# Changing an antibody Fv against a plant 14-3-3 protein

A phenylalanine, the first of two side by side on the target's last helix, marks the middle of this site. Greasy side chains surround it, with charged ones at the edges. The target comes from a land-plant 14-3-3 protein, and the binder is an antibody Fv.

Target sequence: MKGDYHRYLAEFKTGAERKEAAESTLSAYKSAQDIATAELAPTHPIRLGLALNFSVFYYEILNSPDRACNLAKQAFDEAIAELDTLGEESYKDSTLIIFFIAVET

Starting binder: VH: DVHLQESGPGLVKPSQSLSLTCYVTGYSGTARALWTWIRQFPGNKLEWMGYISSTGKTAYNPSLKNRISITRDTSKNQFFLKLNSVTAEDTASYYCAALILLGTTSFAYWGQGTTLTVSS VL: QIVLTQSPAIMSASPGEKVTLTCSASSTPKLYLLYWYQQKPGSSPKLWIYSTSNLASGVPARFSGSGSGTSYSLTISSLEAEDGASYFCHQIGVSSQTFGGGTKLEIK

Modelled complex:
């Protein structure tokens, strides 16, 4: 995923280069989130996995624990609200990801 | 592949604190993990002690919450157990473990375990 | 906290038999997060089944997991000598987690 590559680079660069890589990674995550929100259900494994990784990016790279927690909480709440509509097959792929998101709320 | 190895003293006297280290290798940081301590008593009963997440969130077994602390040093790929005020009932094999999520697949990696005896 | 009960504590069976191990929960695990581990003497537990029904990597196809609500099981369709071990169920929650007492499966 493009956002994960930029996150990796941000961890190894100097201060000024880290800021640019982090901003590029943030922009990539926001674009991916907009696409996932527009095209995928709240319980879709790809959308949930993106929300989890984006939350970790806020926490680990941007040092923004409040934003990390709020993003995780929103993804969790939206997924729980939709769980009643899932078929068993779709839902079992998402349950573990939902658990890891819940840990971060 | 993630590898875990426990290190600690083997013998602790009653009322003292137990401190264990888990050394982690082969973890890339891209998978989500719960860094976990589990113990196994004589008679083979397993007890979940607690975890620390990659972002520092902790949860502890309610029976231990007044005595336990789990911490992590991300710069050294290590996480730690501290258990205060031990008694003979804390004698067990102690395991560190990692519950891993990669995509929709789960992995669980366990250390080899280290035996701790609490005795005067 | 959810209490997991595995009965009996010791079970014996012969190669070729179908074996079912059970794990009963005092209340329904959230998100059906119930795991199974195999442990042989002198070794650490190994993940065997995750999220009720998914086989961990390297686990033979003769194993399966099922369950819902408060009743969960691990089934071996045709027992092999190498399957003799202790099997533990594990409920995974955000604020607490519990293990069953285990069932030791002995090969006759």
């Amino acid at each position: 995923m493009k956002g994960d590559y930029h996150r990796y680079l941000a961890e190894f660069k100097t201060g000024a280069e880290r800021k640019e890589a982090a901003e590029s990674t943030l922009s990539a995550y926001k674009s991916a989130q907009d696409i996932a929100t527009a095209e995928l259900a709240p319980t879709h494994p790809i959308r949930l996995g993106l929300a989890l990784n984006f939350s970790v990016f806020y926490y680990e790279i941007l040092n923004s624990p409040d934003r990390a927690c709020n993003l995780a909480k929103q993804a969790f709440d939206e997924a729980i609200a939709e769980l009643d509509t899932l078929g068993e097959e779709s839902y079992k792929d998402s349950t573990l990801i939902i658990f890891f998101i819940a840990v971060e709320t | 592949d993630v590898h875990l190895q426990e290190s600690g003293p083997g013998l602790v006297k009653p009322s003292q604190s137990l401190s264990l280290t888990c050394y982690v290798t082969g973890y890339s940081g891209t998978a989500r993990a719960l860094w976990t301590w589990i113990r196994q008593f004589p008679g083979n009963k397993l007890e979940w002690m607690g975890y620390i997440s990659s972002t520092g969130k902790t949860a502890y077994n309610p029976s231990l919450k007044n005595r336990i602390s789990i911490t992590r040093d991300t710069s050294k790929n290590q996480f730690f157990l501290k258990l205060n005020s031990v008694t003979a009932e804390d004698t067990a094999s102690y395991y560190c473990a990692a519950l891993i999520l990669l995509g929709t697949t789960s992995f669980a990696y366990w250390g080899q375990g280290t035996t701790l005896t609490v005795s005067s | 906290q959810i209490v997991l009960t595995q009965s009996p504590a010791i079970m014996s069976a012969s190669p070729g038999e179908k074996v079912t191990l059970t794990c009963s929960a005092s209340s329904t695990p959230k998100l059906y997060l119930l795991y199974w581990y195999q442990q042989k003497p002198g070794s650490s537990p190994k993940l065997w089944i995750y999220s009720t029904s998914n086989l961990a990597s390297g686990v033979p196809a003769r194993f399966s997991g099922s369950g819902s609500g408060t009743s969960y099981s691990l089934t071996i369709s045709s027992l092999e000598a190498e399957d003799g071990a202790s099997y533990f169920c594990h409920q995974i929650g955000v604020s607490s987690q519990t293990f069953g007492g285990g069932t030791k499966l002995e090969i006759k």

Every structure and binding outcome here comes from computer prediction, and none is measured. Numbering is sequential along each chain. Binder residues are marked VH or VL, and unmarked ones, such as the phenylalanines F99 and F100, are the target's. Each step is compared with the parent sequence, the best design up to that point.

## Step 1: VH A31S/I100L

VH A31, in CDR-H1, has no stable contact with the target, and VH I100, in CDR-H3, only grazes F100. Introduced into the binder, A31S/I100L improves the predicted affinity, and both changes are kept.

The new residues touch no more than the old, but VH R32 gains a hydrogen bond to N53 and VH T55 now packs against V56. The benefit may be indirect, through how the loops settle.

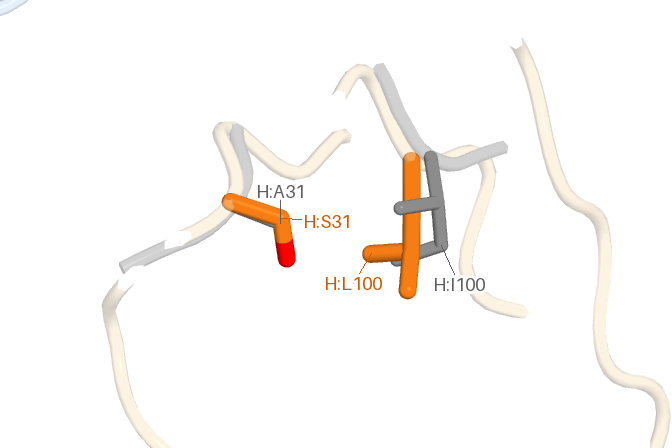
VH A31S/I100L, with no target residue near enough to draw; in the close-ups, old side chains are gray, new ones orange and target residues blue. The close-ups each come from a single predicted structure, whose polar contacts are dashed; the text counts only contacts that most of the models share.

## Step 2: VH T104I and VL L34F

VH T104, in CDR-H3, rests against P45 and D93, while VL L34 makes no lasting contact. The pair is a predicted loss for binding and is dropped.

The isoleucine keeps only D93, and the phenylalanine finds no partner. VH K57 loses its hydrogen bonds to the backbone of E104 and T105, which a new salt bridge from VH R72 to E60 apparently cannot offset.

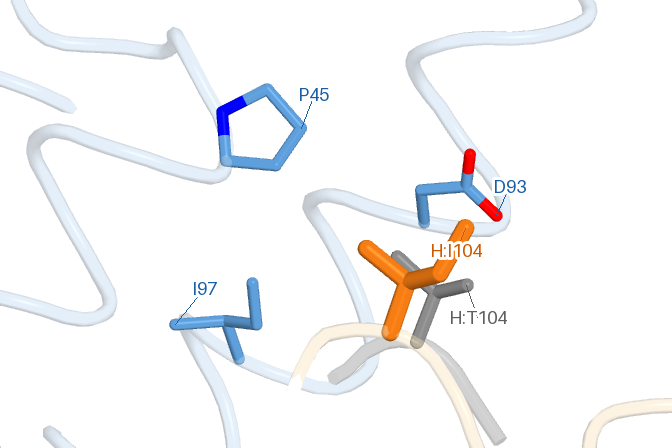
VH T104I with target P45, D93 and I97.

## Step 3: VH S53A and VL L31I

VH S53, in CDR-H2, hydrogen-bonds to E104. VL L31, in CDR-L1, packs against T95, I98 and F99 and makes a backbone hydrogen bond to T95. Against the parent sequence, the variant is computed to bind about equally, so the parent stays.

Alanine lacks the hydroxyl and leans on V103 instead, while VH S54 and T55 gain backbone hydrogen bonds to E104. The isoleucine trades T95 for F76 and I80. Gains and losses plausibly cancel.

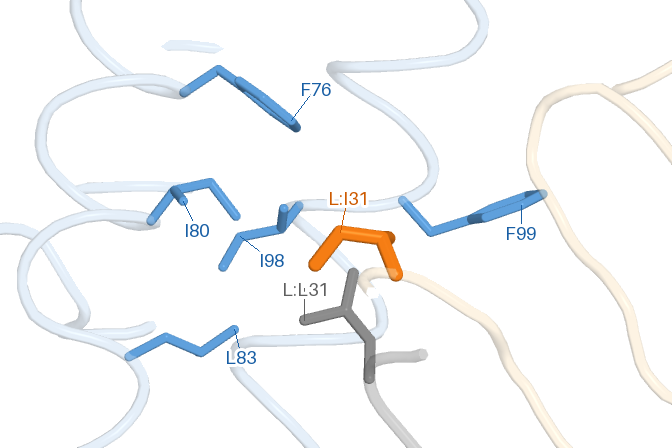
VL L31I with target F76, I80, I98 and F99, the old binder laid onto the new pose.

## Step 4: VH T55Q and VL V94I

VH T55, in CDR-H2, packs against V56, Y59 and E104 and hydrogen-bonds to the latter two. VL V94, in CDR-L3, covers F99, A102 and V103. With these changes, predicted affinity is compromised, and neither is kept.

Glutamine reaches S55 with a hydrogen bond but leaves V56, and the isoleucine gains no new partner. A long polar side chain may suit the surface around V56 poorly, though either change could be responsible.

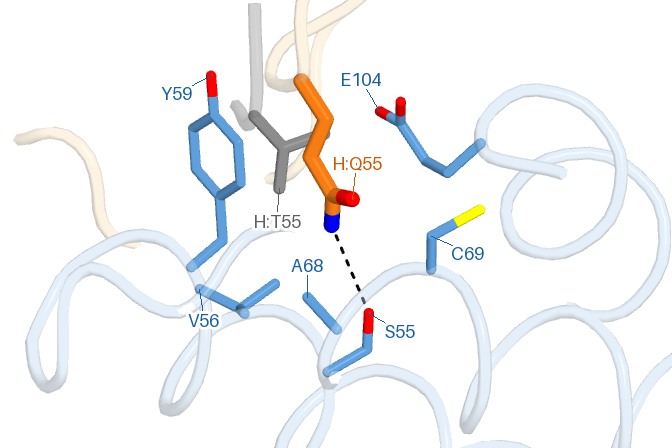
VH T55Q with target S55, V56, Y59 and E104.

## Step 5: VH L101Y and VL S51K

VH L101, in CDR-H3, lies on L96, I97 and F100, and VL S51, in CDR-L2, just brushes L96. The combination is a large loss for predicted binding and is discarded.

Tyrosine keeps the same partners, and lysine skims K92, T95 and L96, so these contacts hardly explain the drop. The ring may be too bulky for this patch, or the lysine's charge unwelcome beside K92.

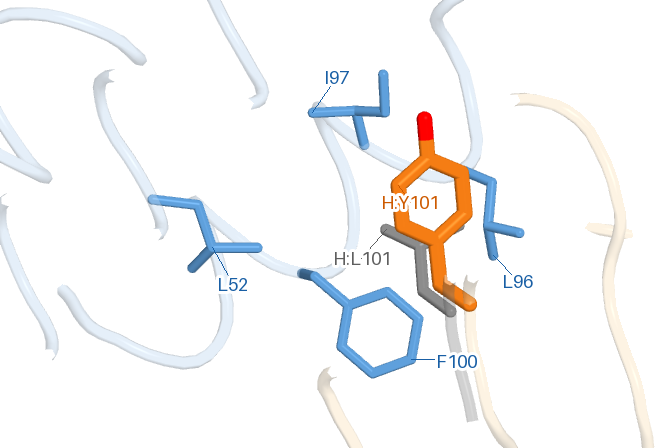
VH L101Y with target L52, L96, I97 and F100.

## Step 6: VL L31T/L33M

VL L31 sits against T95, I98 and F99, and VL L33, in the same loop, against L96 and F99. The variant is predicted to bind worse than the parent sequence, which stands.

Methionine holds its partners and adds T95, but threonine retains only a glancing touch on F99. The smaller, more polar residue probably leaves hydrophobic surface uncovered.

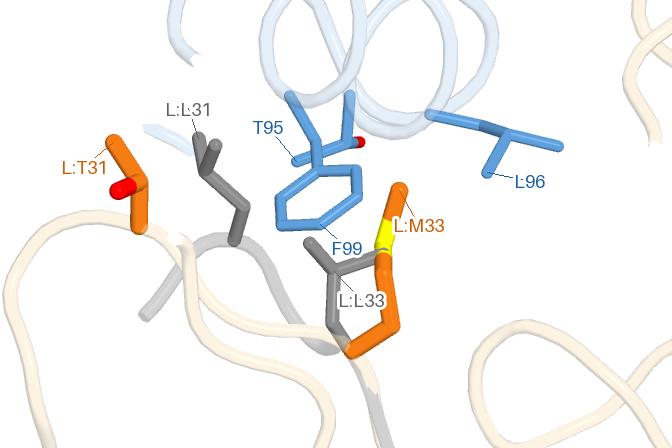
VL L31T/L33M with target T95, L96 and F99, the old binder laid onto the new pose.

## Step 7: VH G56R/L102G/T104I and VL P29S

VH G56, in CDR-H2, grazes Y59, and VH T104 rests on P45 and D93. VH L102 and VL P29 have no regular target partner. Together, the changes raise the predicted affinity, and all four enter the parent sequence.

Arginine still only grazes Y59, isoleucine packs on P45, and the glycine and serine stay clear. The gains lie nearby: VH L99 packs against F100, VH S106 against L96, and VL K30 forms a salt bridge with D84. Adding a glycine and removing a proline may let the loops adjust. VH T104I also appeared in step 2, so its own worth is unresolved.

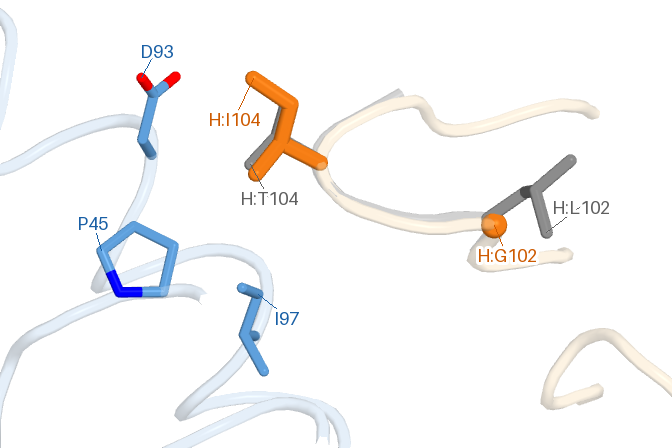
VH L102G/T104I with target P45, D93 and I97.

## Step 8: VL S53W/I92G

VL S53, in CDR-L2, hydrogen-bonds to K92, and VL I92, in CDR-L3, presses on F99. S53W/I92G is a loss for modelled binding and is set aside.

Tryptophan lies against E88 and K92 without the hydrogen bond. Glycine scarcely reaches F99, and VH L34 also loses that ring. Uncovering F99 is a likely cost, perhaps alongside the missing polar contact.

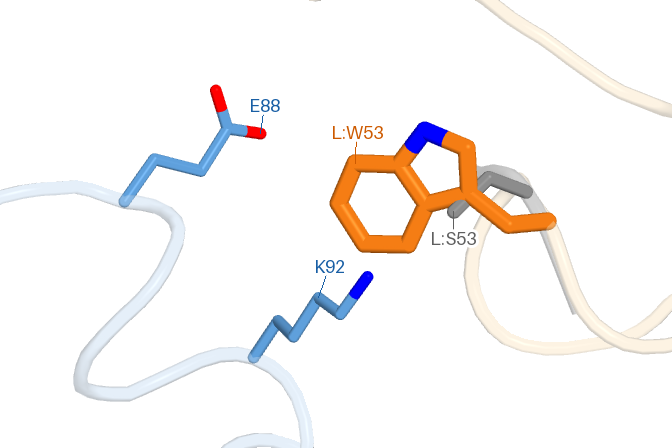
VL S53W with target E88 and K92.

## Step 9: VH L99R/L101M

Both CDR-H3 leucines pack against F100, and VH L101 also covers L96 and I97. Compared with the parent sequence, predicted binding is far worse, and the changes are dropped.

The model cannot place this binder reliably, so its contacts are unknown. Burying arginine's charge against a hydrophobic patch would be costly, but the methionine may contribute too.

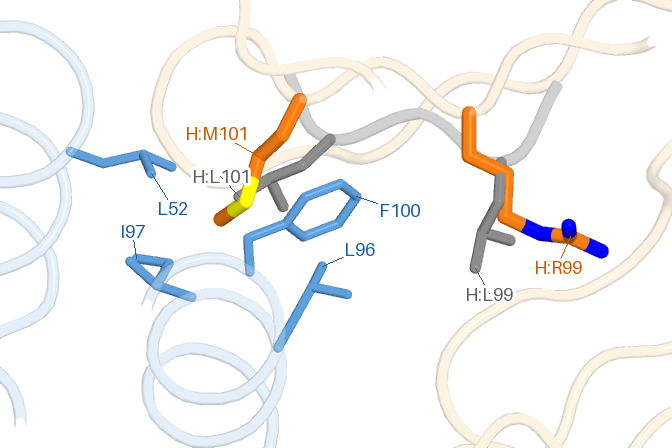
VH L99R/L101M with target L52, L96, I97 and F100.

## Step 10: VH R56G/L101P

VH R56 lightly touches Y59, while VH L101 spans L96, I97 and F100. Introducing R56G/L101P severely compromises the predicted affinity, so the parent sequence stays.

No trustworthy pose emerges. Proline is shorter than leucine and constrains the backbone, which could distort CDR-H3, although losing the arginine may also matter.

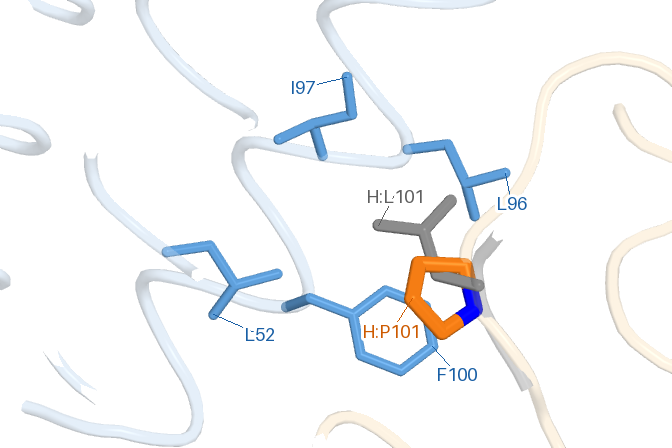
VH L101P with target L52, L96, I97 and F100.

## Step 11: VH S31A/R56G/L100I and VL S29P

These changes restore starting residues. VH R56 and L100 only brush Y59 and F100, respectively, and VH S31 and VL S29 have no stable contact. The set is a large predicted loss for binding and is not kept.

The restored residues also touch little, but VL K30 loses its salt bridge to D84 and its backbone hydrogen bond to Y91, and VH S54 leaves V56. Residues with almost no contact seem to matter here, perhaps by positioning their neighbors.

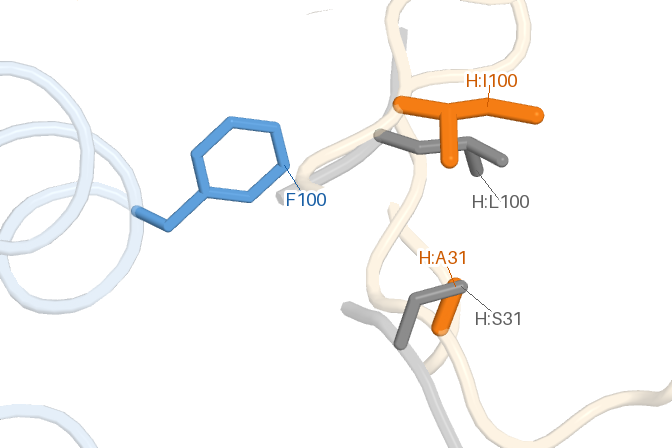
VH S31A/L100I with target F100.

## Step 12: VH A33P/T55L

VH A33, in CDR-H1, makes no lasting contact. VH T55 packs against V56, Y59 and E104 and hydrogen-bonds to E104. The variant is computed to bind better than the parent sequence and replaces it.

Leucine keeps those packing partners and adds A68, while its backbone and that of VH S54 hydrogen-bond to E104. Proline just reaches F100. Fuller hydrophobic packing is a plausible reason, though the proline may help by stiffening its loop.

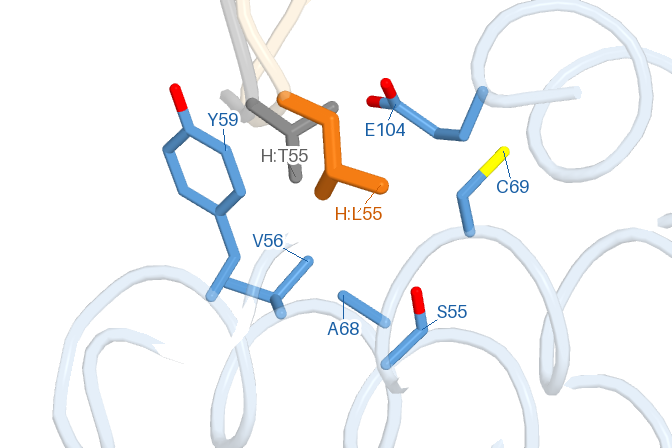
VH T55L with target V56, Y59, A68 and E104.

## Step 13: VH P33V/S54D and VL L31V/L33F

VH P33 grazes F100, and VH S54 packs on V56 with a backbone hydrogen bond to E104. VL L31 now lies against F76 and I80, and VL L33 against T95, L96 and F99. With these changes, predicted affinity falls steeply, and all are discarded.

VH V33 and VL F33 keep the old contacts. Aspartate, however, brings a negative charge close to E104, VL V31 loses its hold, and VL K30 parts from D84 and Y91. Repulsion and lost packing may both contribute.

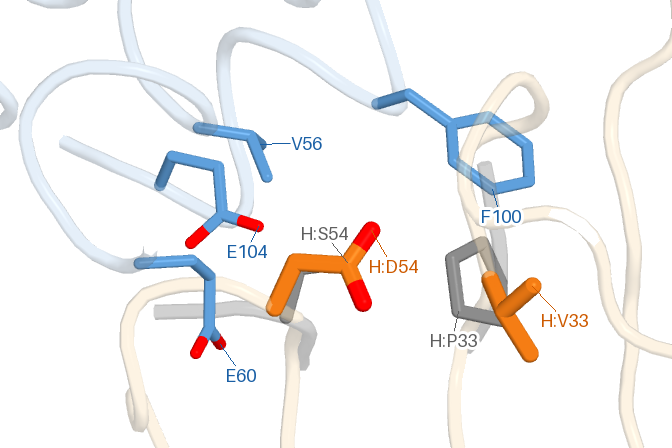
VH P33V/S54D with target V56, E60, F100 and E104.

## Step 14: VH L34Y/K57N

VH L34, in CDR-H1, packs against F99 and V103, and VH K57, in CDR-H2, lies along E104. L34Y/K57N is a major loss for predicted binding and is dropped.

The pose is too uncertain to read contacts from. Tyrosine might crowd the center of the site, and asparagine removes a positive charge beside the glutamate.

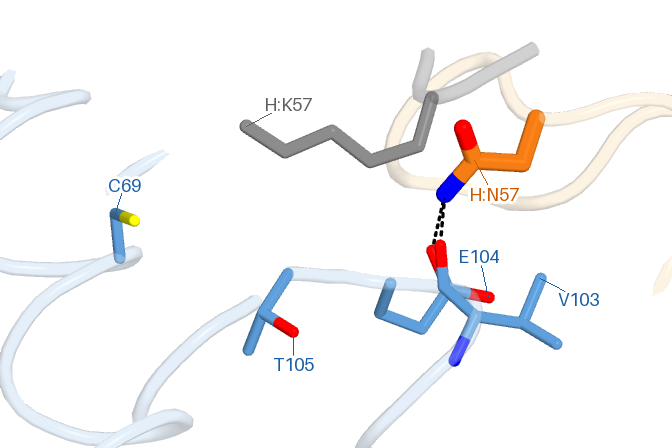
VH K57N with target C69, V103, E104 and T105.

## Step 15: VH L55T/I104F

VH L55 covers V56, Y59, A68 and E104, and VH I104 rests on P45 and D93. Against the parent sequence, this pair is predicted to bind worse and is not adopted.

Threonine hydrogen-bonds to Y59 and E104 but gives up V56 and A68. Phenylalanine keeps P45 and swaps D93 for I46 and I97. The result fits a preference for leucine at VH 55, without isolating it.

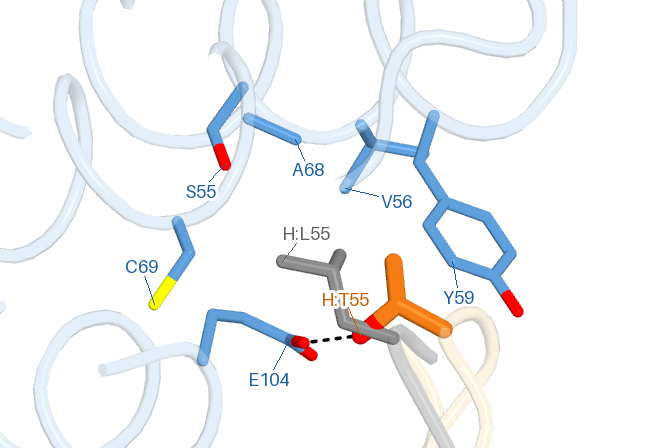
VH L55T with target V56, Y59, A68 and E104.

## The final design

The best design comes from step 12, carrying VH A31S/A33P/T55L/G56R/I100L/L102G/T104I and VL P29S. It is predicted to bind far better than the start, with a confidently modelled interface.

Final binder: VH: DVHLQESGPGLVKPSQSLSLTCYVTGYSGTSRPLWTWIRQFPGNKLEWMGYISSLRKTAYNPSLKNRISITRDTSKNQFFLKLNSVTAEDTASYYCAALLLGGITSFAYWGQGTTLTVSS VL: QIVLTQSPAIMSASPGEKVTLTCSASSTSKLYLLYWYQQKPGSSPKLWIYSTSNLASGVPARFSGSGSGTSYSLTISSLEAEDGASYFCHQIGVSSQTFGGGTKLEIK

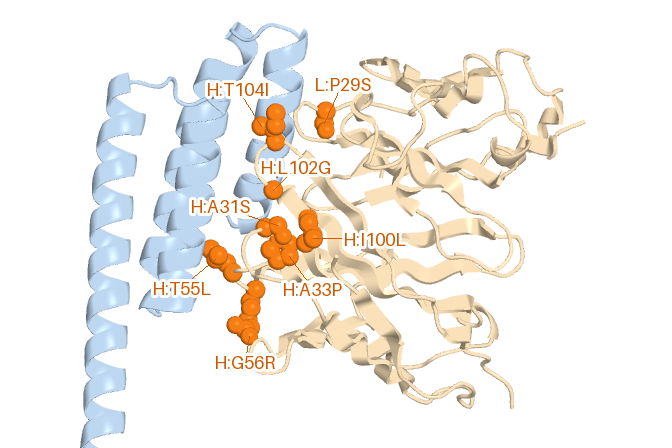
The whole final complex, with the target pale blue, the binder pale orange and side chains that differ from the start as orange spheres.

## What this target wants

The predictions favor aliphatic side chains over the target's hydrophobic helix. VH L34 and VL L33, I92 and V94 surround F99, while VH L99 and L101 cover F100, with VH L101 extending to L96 and I97. Toward the edges, they favor leucine at VH 55, against V56, Y59 and A68, and leucine or isoleucine at VL 31, near F76 and I80.

Polar partners belong at the rim: VH R32 with N53, VH S53 and the CDR-H2 backbone with E104, VL K30 with D84, and VL S53 with K92. Loop residues that hardly touch the target also appear worth preserving, notably VH S31, R56 and L100 and VL S29 as a group.

Because changes always come in combination, the cautions are inferences. The predictions disfavor variants that place charge, proline or tyrosine among the central leucines, shrink VL L31 or I92, or bring an acidic side chain next to E104.